User: The target is a Dabb family protein from Actinomycetes.

Target sequence: MVTFVLKDGTSDAAIQEVEKALGKLPDLIPELLDYQFGRDLGLNEKNGGFAATAVVAKPEDVFVYLDHPEHVRVSRELLGPHVAHKLAVQFEIDASPRPTAGRTS

Starting nanobody, numbered sequentially like the target: QVQLVESGGALVQPGGSLRLSCAASGFDVILNNMRWYRQAPGKEREWVAGMLGLLGVTSYEDSVKGRFTISRDDARNTVYLQMNSLKPEDTAVYYCNVDTDHEYWGQGTQVTVSS

Predicted starting complex, target first:
């Protein structure tokens, strides 16, 4: 998961180009099990401007996503010029079944 | 200031071995995802190998799997690329890379594999 603070004056068209390019990645990267991204909804003035989440099965598959030539192109050429700051977190997703409605507590 | 300095590039015969070094300063290699890239003449840089920070998990581009090994020495703040069974197609400038808040590159070290 990564969040981006965008530079002042970043156009909607620039971010639409980023979104179009990122949308191709699930078809190019089989290791990418889930991929979601988008602009901030503006619900809080201190929010970042753009975010992306990627799910992979194994930690080593992180490099398959991050260093894929198309992801590198988008990051360096399309998004990077507009980024003031980013903050990333990698965490493990729990695949355990959710508790049912009859759960104890 | 972040700096990356590669060394160990040389001319070697096919089938030979080299160990590249990347001395890092301004950040801890153990806390960051370290990468090796290479660039052959007239081609774009391509990813070769990577090591995840605290986890230490390694990953390799298919053409180098089983031949190249990425490692690190936390005390020297240095990353290595052990290259075995070298082929002419491994001829390139090899770069060390880290992506923290910004992407940083070394100046590269030339590896030439020629008979």
């Amino acid at each position: 998961m990564v969040t981006f603070v965008l530079k002042d004056g970043t156009s909607d068209a620039a971010i639409q180009e980023v979104e179009k390019a990122l949308g191709k990645l699930p078809d190019l990267i089989p290791e990418l099990l889930d991929y979601q991204f988008g602009r901030d909804l503006g619900l809080n003035e201190k929010n970042g401007g753009f975010a992306a989440t990627a799910v992979v099965a194994k930690p080593e598959d992180v490099f398959v996503y991050l260093d894929h030539p198309e992801h590198v192109r988008v990051s360096r050429e399309l998004l990077g010029p507009h980024v003031a700051h980013k903050l990333a977190v990698q965490f493990e997703i729990d695949a355990s079944p959710r508790p049912t409605a009859g759960r104890t507590s | 200031q972040v700096q990356l300095v590669e060394s160990g590039g040389a001319l070697v015969q096919p089938g030979g071995s080299l160990r590249l070094s990347c001395a890092a300063s301004g950040f801890d290699v153990i806390l960051n995802n370290m990468r090796w890239y290479r660039q052959a003449p007239g081609k774009e840089r391509e990813w070769v190998a990577g090591m995840l920070g605290l986890l230490g998990v390694t990953s390799y581009e298919d053409s180098v799997k089983g031949r190249f090994t990425i490692s690190r020495d936390d005390a020297r703040n240095t990353v290595y690329l052990q290259m075995n069974s070298l082929k002419p197609e491994d001829t390139a400038v090899y770069y060390c890379n880290v992506d923290t808040d910004h992407e940083y590159w070394g100046q590269g070290t030339q590896v030439t594999v020629s008979s």

Model: The structures and outcomes discussed here all come from computational predictions of the binding interface, not from measurements.

User: What does N33M do in the first trial?

Model: Computed binding goes up sharply. Asn33, in the binder's CDR1, rests against the target's Phe63, and methionine keeps that contact while also reaching Val62. A flexible, nonpolar side chain probably suits these two hydrophobic helix residues better than a short polar amide. Nearby, contact with the target's Glu60 passes from the binder's Ser59 to its Leu52. N33M is carried forward.

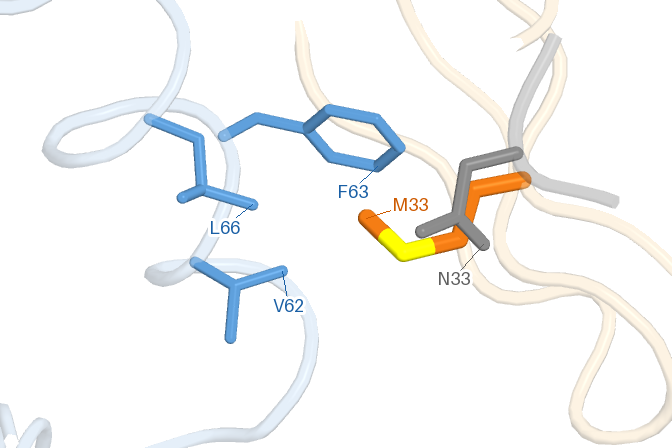
N33M beside the target's Val62, Phe63 and Leu66, with the old side chain in gray, the new one in orange and target residues in blue. In every panel, a dashed line is a polar contact in that particular model; the text counts only contacts that most of the models share.

User: What about G50A+S59A?

Model: The pair is expected to hurt badly. Both positions are in the binder's CDR2, where Gly50 grazes the target's Phe63 and Ser59 lies against it. The variant has no reliably predicted binding pose, so there are no new contacts to compare. Even a methyl group at position 50 might crowd the ring, but the loss of the serine hydroxyl could also matter.

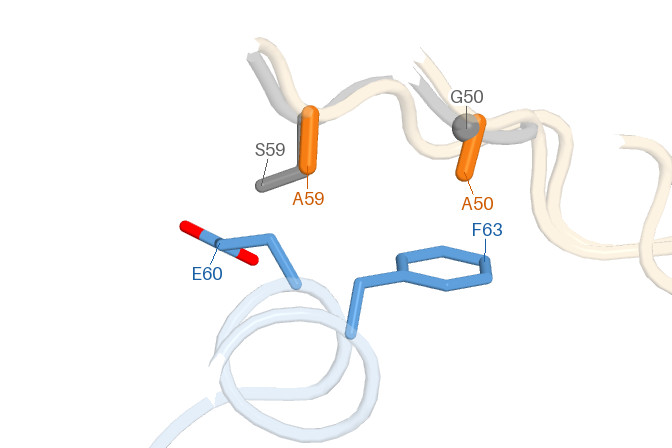
G50A+S59A with the target's Glu60 and Phe63.

User: How does L52N fare?

Model: Computed binding falls steeply. The binder's Leu52, also in CDR2, covers the target's Pro59, Glu60 and Phe63, whereas asparagine only brushes Phe63. The binder's Met33 picks up the target's Leu66, but that apparently cannot replace the nonpolar packing that leucine supplies.

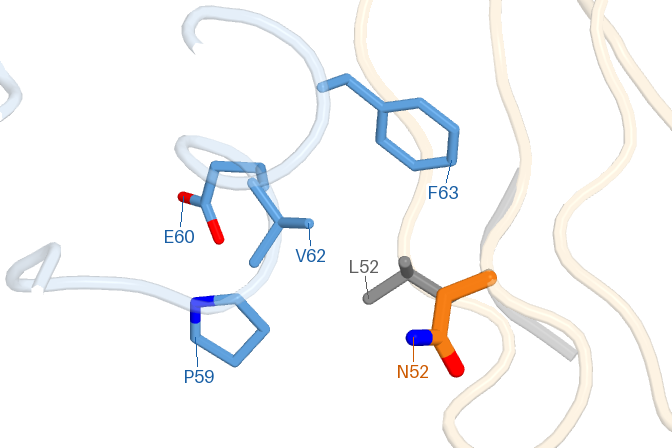
L52N near the target's Pro59, Glu60, Val62 and Phe63.

User: And M33F?

Model: It is expected to hurt a great deal. Phenylalanine still meets the target's Phe63, but it trades Val62 for Gln90, and the binder's Leu52 loses touch with the target's Glu60. Being hydrophobic seems insufficient here, perhaps because a rigid ring cannot follow the surface as methionine does.

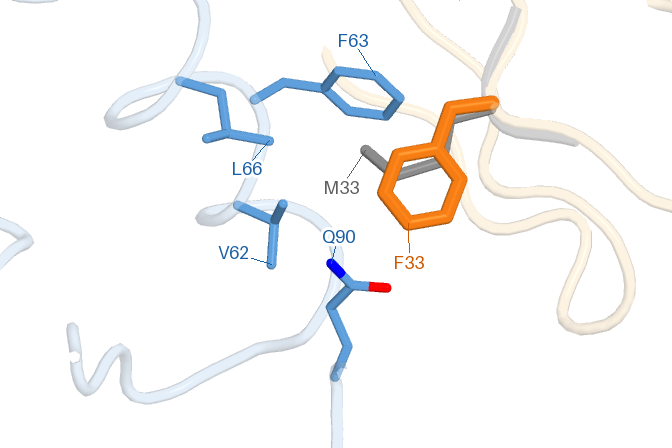
M33F among the target's Val62, Phe63, Leu66 and Gln90.

User: What happens with M51V+L52N?

Model: Computed binding goes down. The binder's CDR2 position 51 hardly touches the target's Phe63 as either methionine or valine. Asn52 now lies against Phe63 and hydrogen bonds to the backbone of the target's Pro59, but lacks leucine's packing on Pro59 and Glu60. The drop is smaller than with L52N alone, so valine may help the loop accommodate asparagine. The best design so far still carries only N33M.

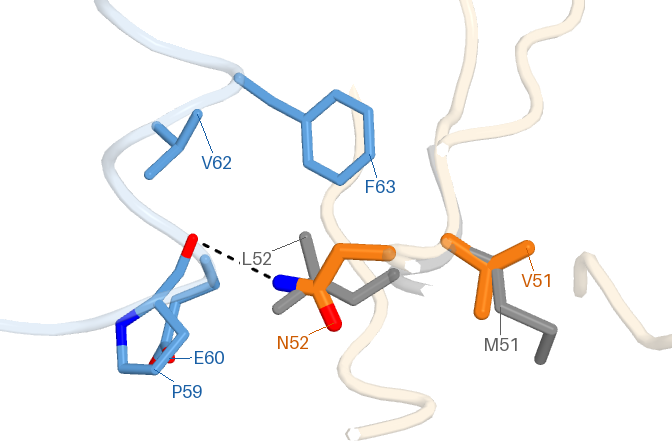
M51V+L52N with the target's Pro59, Glu60, Val62 and Phe63.

User: What does L52Y do?

Model: This mutation is expected to hurt. Tyrosine keeps the target's Pro59 and Phe63, exchanges Glu60 for Val62, and hydrogen bonds to the Pro59 backbone. Around it, the binder's Met33 reaches the target's Leu66, Val57 replaces Leu55 against the target's Pro59, and the binder's Ser59 bonds to the target's Glu60 backbone. These contacts look favorable and do not explain the decline.

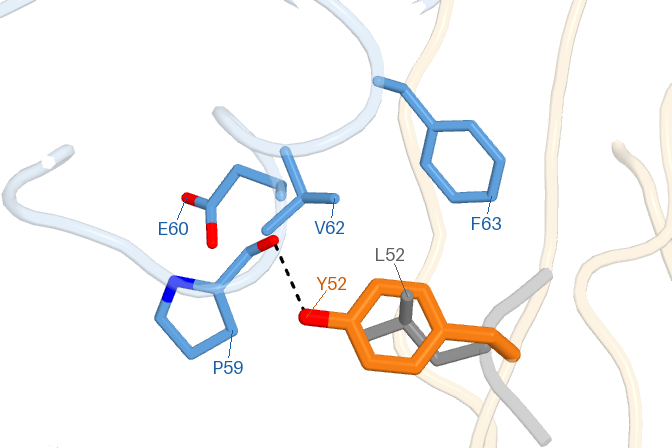
L52Y beside the target's Pro59, Glu60, Val62 and Phe63.

User: How about M33W?

Model: Computed binding drops sharply. Where the binder's Met33 fits against the target's Val62 and Phe63, tryptophan leaves the complex without a dependable pose. Taken with the phenylalanine result, this suggests that the site accommodates a slender chain much better than an aromatic ring.

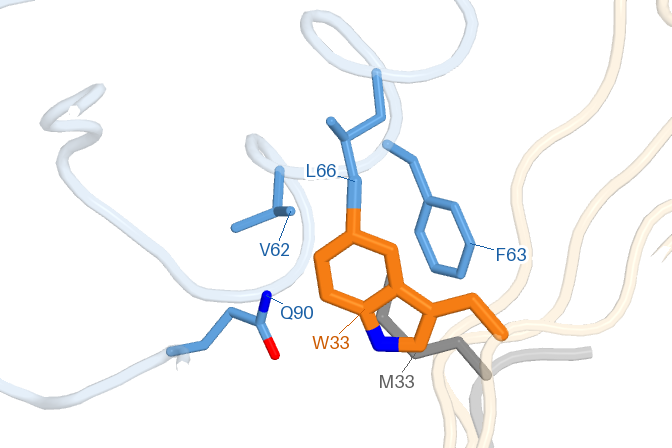
M33W with the target's Val62, Phe63, Leu66 and Gln90.

User: What comes of G50K?

Model: It is expected to hurt severely. The binder's Gly50 sits just at the edge of the target's Phe63, and with lysine there, no convincing pose emerges. This mutation comes alone, so position 50 itself is sensitive. Glycine may leave room for the target's ring, or permit a backbone shape that CDR2 needs.

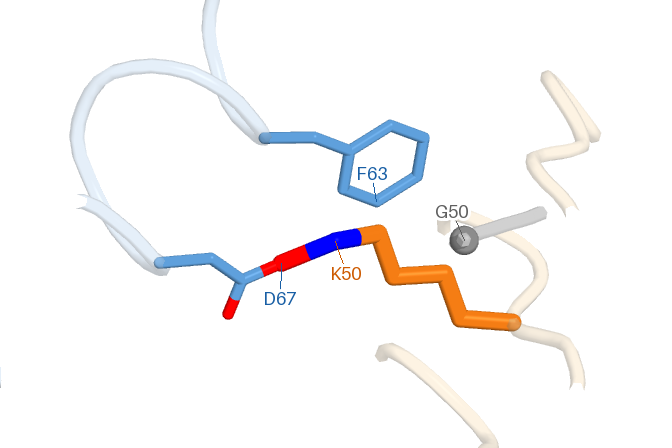
G50K near the target's Phe63 and Asp67.

User: And R35K+M51Q?

Model: Computed binding stays about level. In the binder's CDR1, Lys35 does what Arg35 does, lying against the target's Phe63 and Asp67 and forming a salt bridge with Asp67. Gln51 is as marginal to the interface as methionine, and the binder's Met33 adds the target's Leu66. Either long, positive side chain seems able to serve the aspartate. Neither mutation is kept.

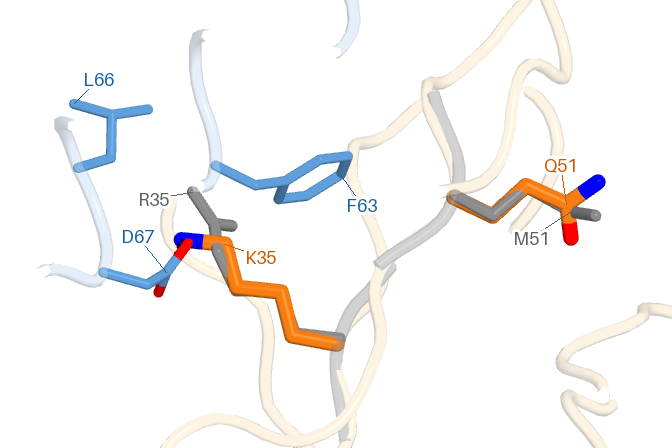
R35K+M51Q with the target's Phe63, Leu66 and Asp67.

User: What does T58R change?

Model: It is expected to make little difference. The binder's CDR2 position 58 only skims the target's Glu60 with either side chain, and arginine forms no salt bridge. The binder's Ser59 takes over from Leu52 against Glu60 and bonds to its backbone, while Met33 reaches the target's Leu66. These shifts bring no net gain, so threonine stays.

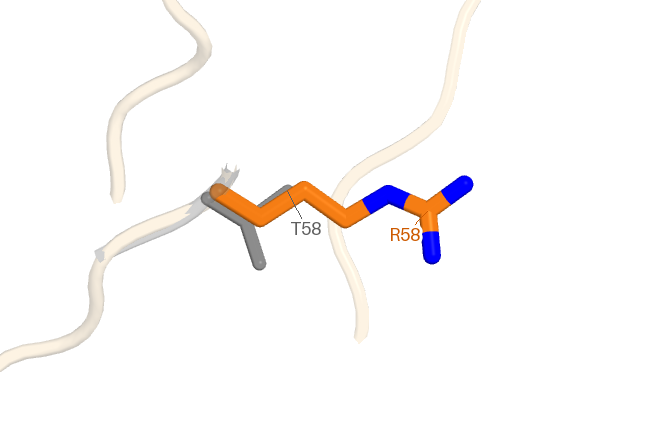
T58R, with no target residue close enough to be drawn.

User: What about G50Y+S59R?

Model: Computed binding goes down a long way. Two small binder residues next to the target's Phe63 become bulky ones, and the complex can no longer be placed with confidence. Crowding is plausible and would fit the other changes to Gly50, although the two mutations cannot be separated here.

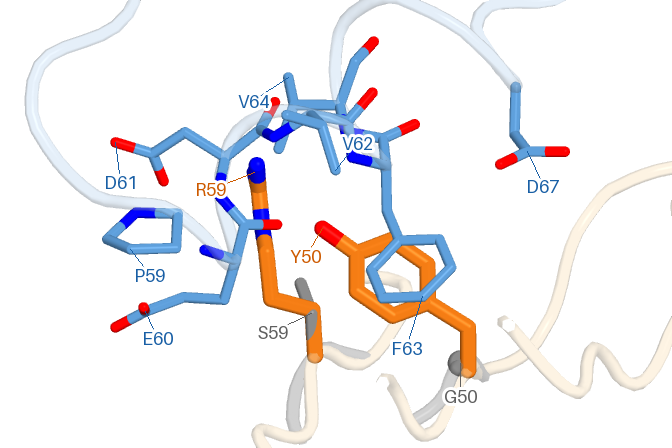
G50Y+S59R laid onto the earlier design's pose, with target residues including Glu60, Phe63 and Asp67.

User: How does L52H do?

Model: It is expected to hurt substantially. The binder's Leu52 spans the target's Pro59, Glu60 and Phe63, while the histidine variant yields no trustworthy pose. Asparagine, tyrosine and histidine all bring a polar group and a flat end to this spot, which suggests that leucine's nonpolar, branched shape is the better match.

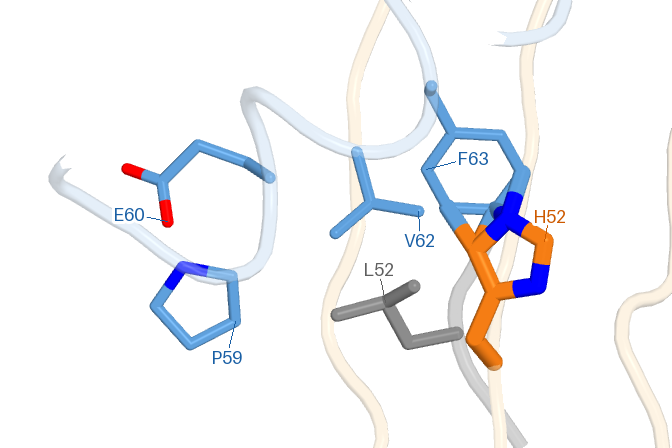
L52H beside the target's Pro59, Glu60, Val62 and Phe63.

User: What happens with S59N+E103W?

Model: Computed binding goes up. The binder's residue 59 gives up the target's Phe63 and, as asparagine, settles against Glu60 and hydrogen bonds to its backbone, while the binder's Leu52 loses that residue. In CDR3, Glu103 gives up a salt bridge with the target's Arg76, and tryptophan lies against both Arg76 and Val72. A broad ring can cover valine and the long arginine side chain together, which may outweigh an exposed charge pair. Either mutation or both could account for the gain, and both join N33M in the best design so far.

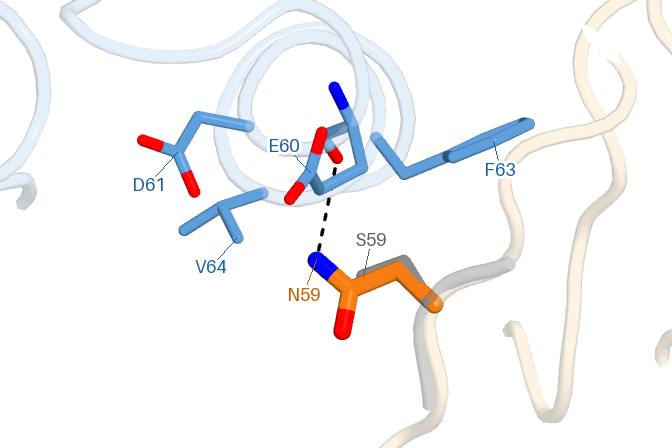
S59N with the target's Glu60, Asp61, Phe63 and Val64.

User: And G50N+T58R?

Model: The combination is expected to hurt heavily. The binder's Gly50 and Thr58 have only glancing contacts, with the target's Phe63 and Glu60 respectively, yet the variant has no credible pose. T58R alone is neutral in the earlier design, so replacing glycine is the likelier cause.

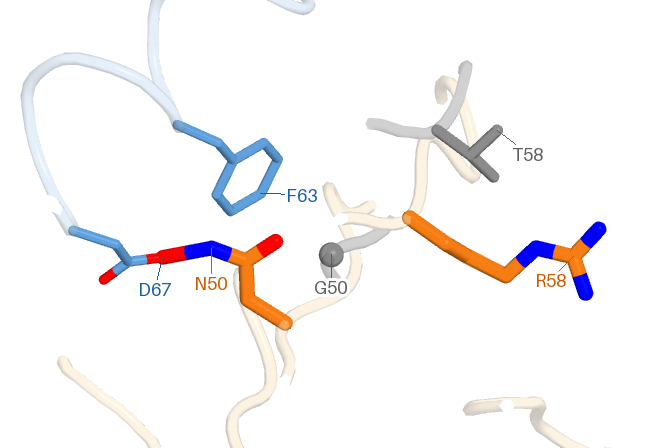
G50N+T58R with the target's Phe63 and Asp67.

User: What does R35L+M51L do?

Model: Computed binding plunges. The binder's Arg35 lies against the target's Phe63 and pairs with Asp67, while Met51 is peripheral; with two leucines, no reliable pose is found. Leucine cannot form the salt bridge that lysine preserves, so the lost charge is the main suspect, though M51L is not tested alone.

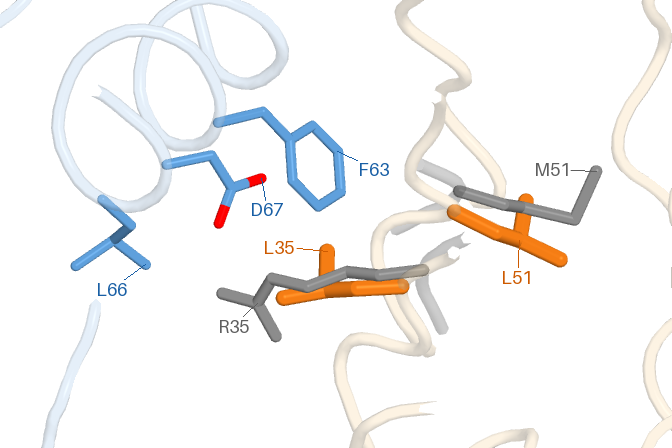
R35L+M51L near the target's Phe63, Leu66 and Asp67.

User: How about V57N?

Model: This mutation is expected to help. Val57, in the binder's CDR2, simply rests against the target's Glu60. Asparagine keeps that contact and adds a hydrogen bond, and the binder's Leu52 regains its contact with Glu60. An amide probably suits the acidic residue better than valine, whose side chain cannot donate a hydrogen bond. V57N is carried forward.

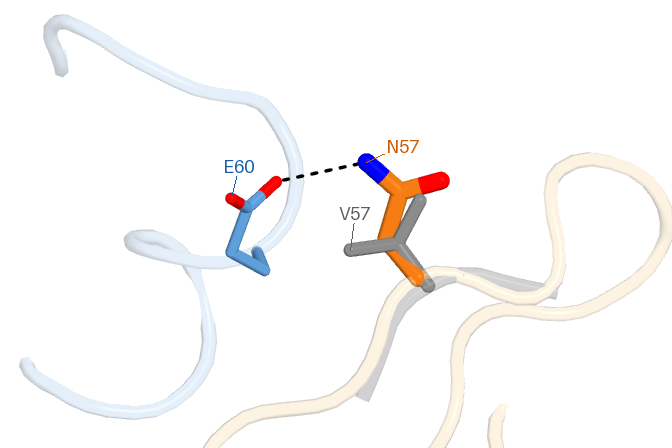
V57N beside the target's Glu60.

User: What about L52F+N57Y?

Model: Computed binding declines. The binder's Phe52 keeps leucine's contacts and adds the target's Val62, but Tyr57 abandons Glu60, hydrogen bond included, for Pro59. The binder's Leu55 loses the target's Pro59, while its Met33 and Asn59 gain the target's Leu66 and Phe63, respectively. The lost bond or the bulk of two rings could be responsible, and neither mutation is kept.

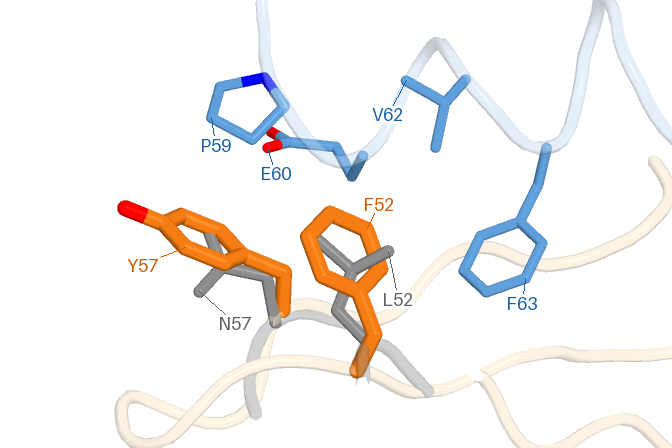
L52F+N57Y with the target's Pro59, Glu60, Val62 and Phe63.

User: Which design is best overall?

Model: The one carrying N33M+V57N+S59N+E103W. Its computed binding is far above that of the starting nanobody, and its interface is predicted with confidence.

Final sequence: QVQLVESGGALVQPGGSLRLSCAASGFDVILNMMRWYRQAPGKEREWVAGMLGLLGNTNYEDSVKGRFTISRDDARNTVYLQMNSLKPEDTAVYYCNVDTDHWYWGQGTQVTVSS

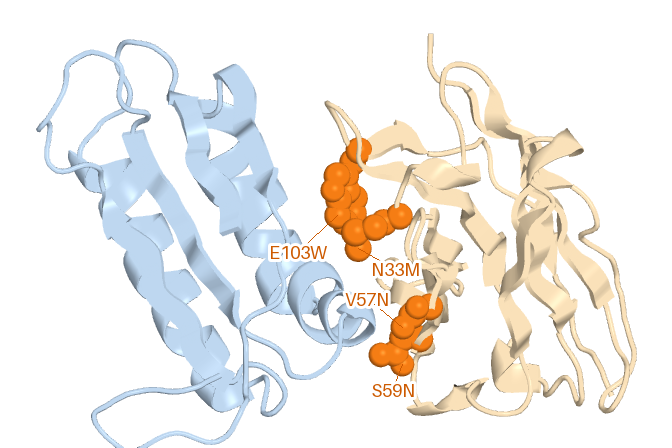
The whole final complex, with the target in pale blue, the binder in pale orange and the side chains that differ from the start as orange spheres.

User: What does this target want from a binder?

Model: The predictions favor well-fitted nonpolar packing around the target's Phe63, flanked by polar partners. On the binder, that means flexible methionine at 33 and leucine at 52, with framework Trp47 also against Phe63, Leu55 against the target's Pro59, and glycine kept at 50.

The target's Asp67 appears to want a positive partner at binder position 35, either arginine or lysine, and it also takes a hydrogen bond from framework Tyr37. The target's Glu60 is served by asparagines at binder positions 57 and 59, though only the first shows a predicted benefit on its own. In CDR3, Asp99 pairs with the target's Lys86 and is never varied, while Trp103 covers the target's Val72 and Arg76, with its predicted gain seen only alongside S59N. Binder positions 51 and 58 contribute little directly.

The predictions argue against aromatic rings at binder position 33, polar or aromatic replacements for Leu52, any of the tested side chains at 50, and probably the loss of charge at 35. Extra contacts alone do not ensure better computed binding on this surface; shape and chemistry have to match as well.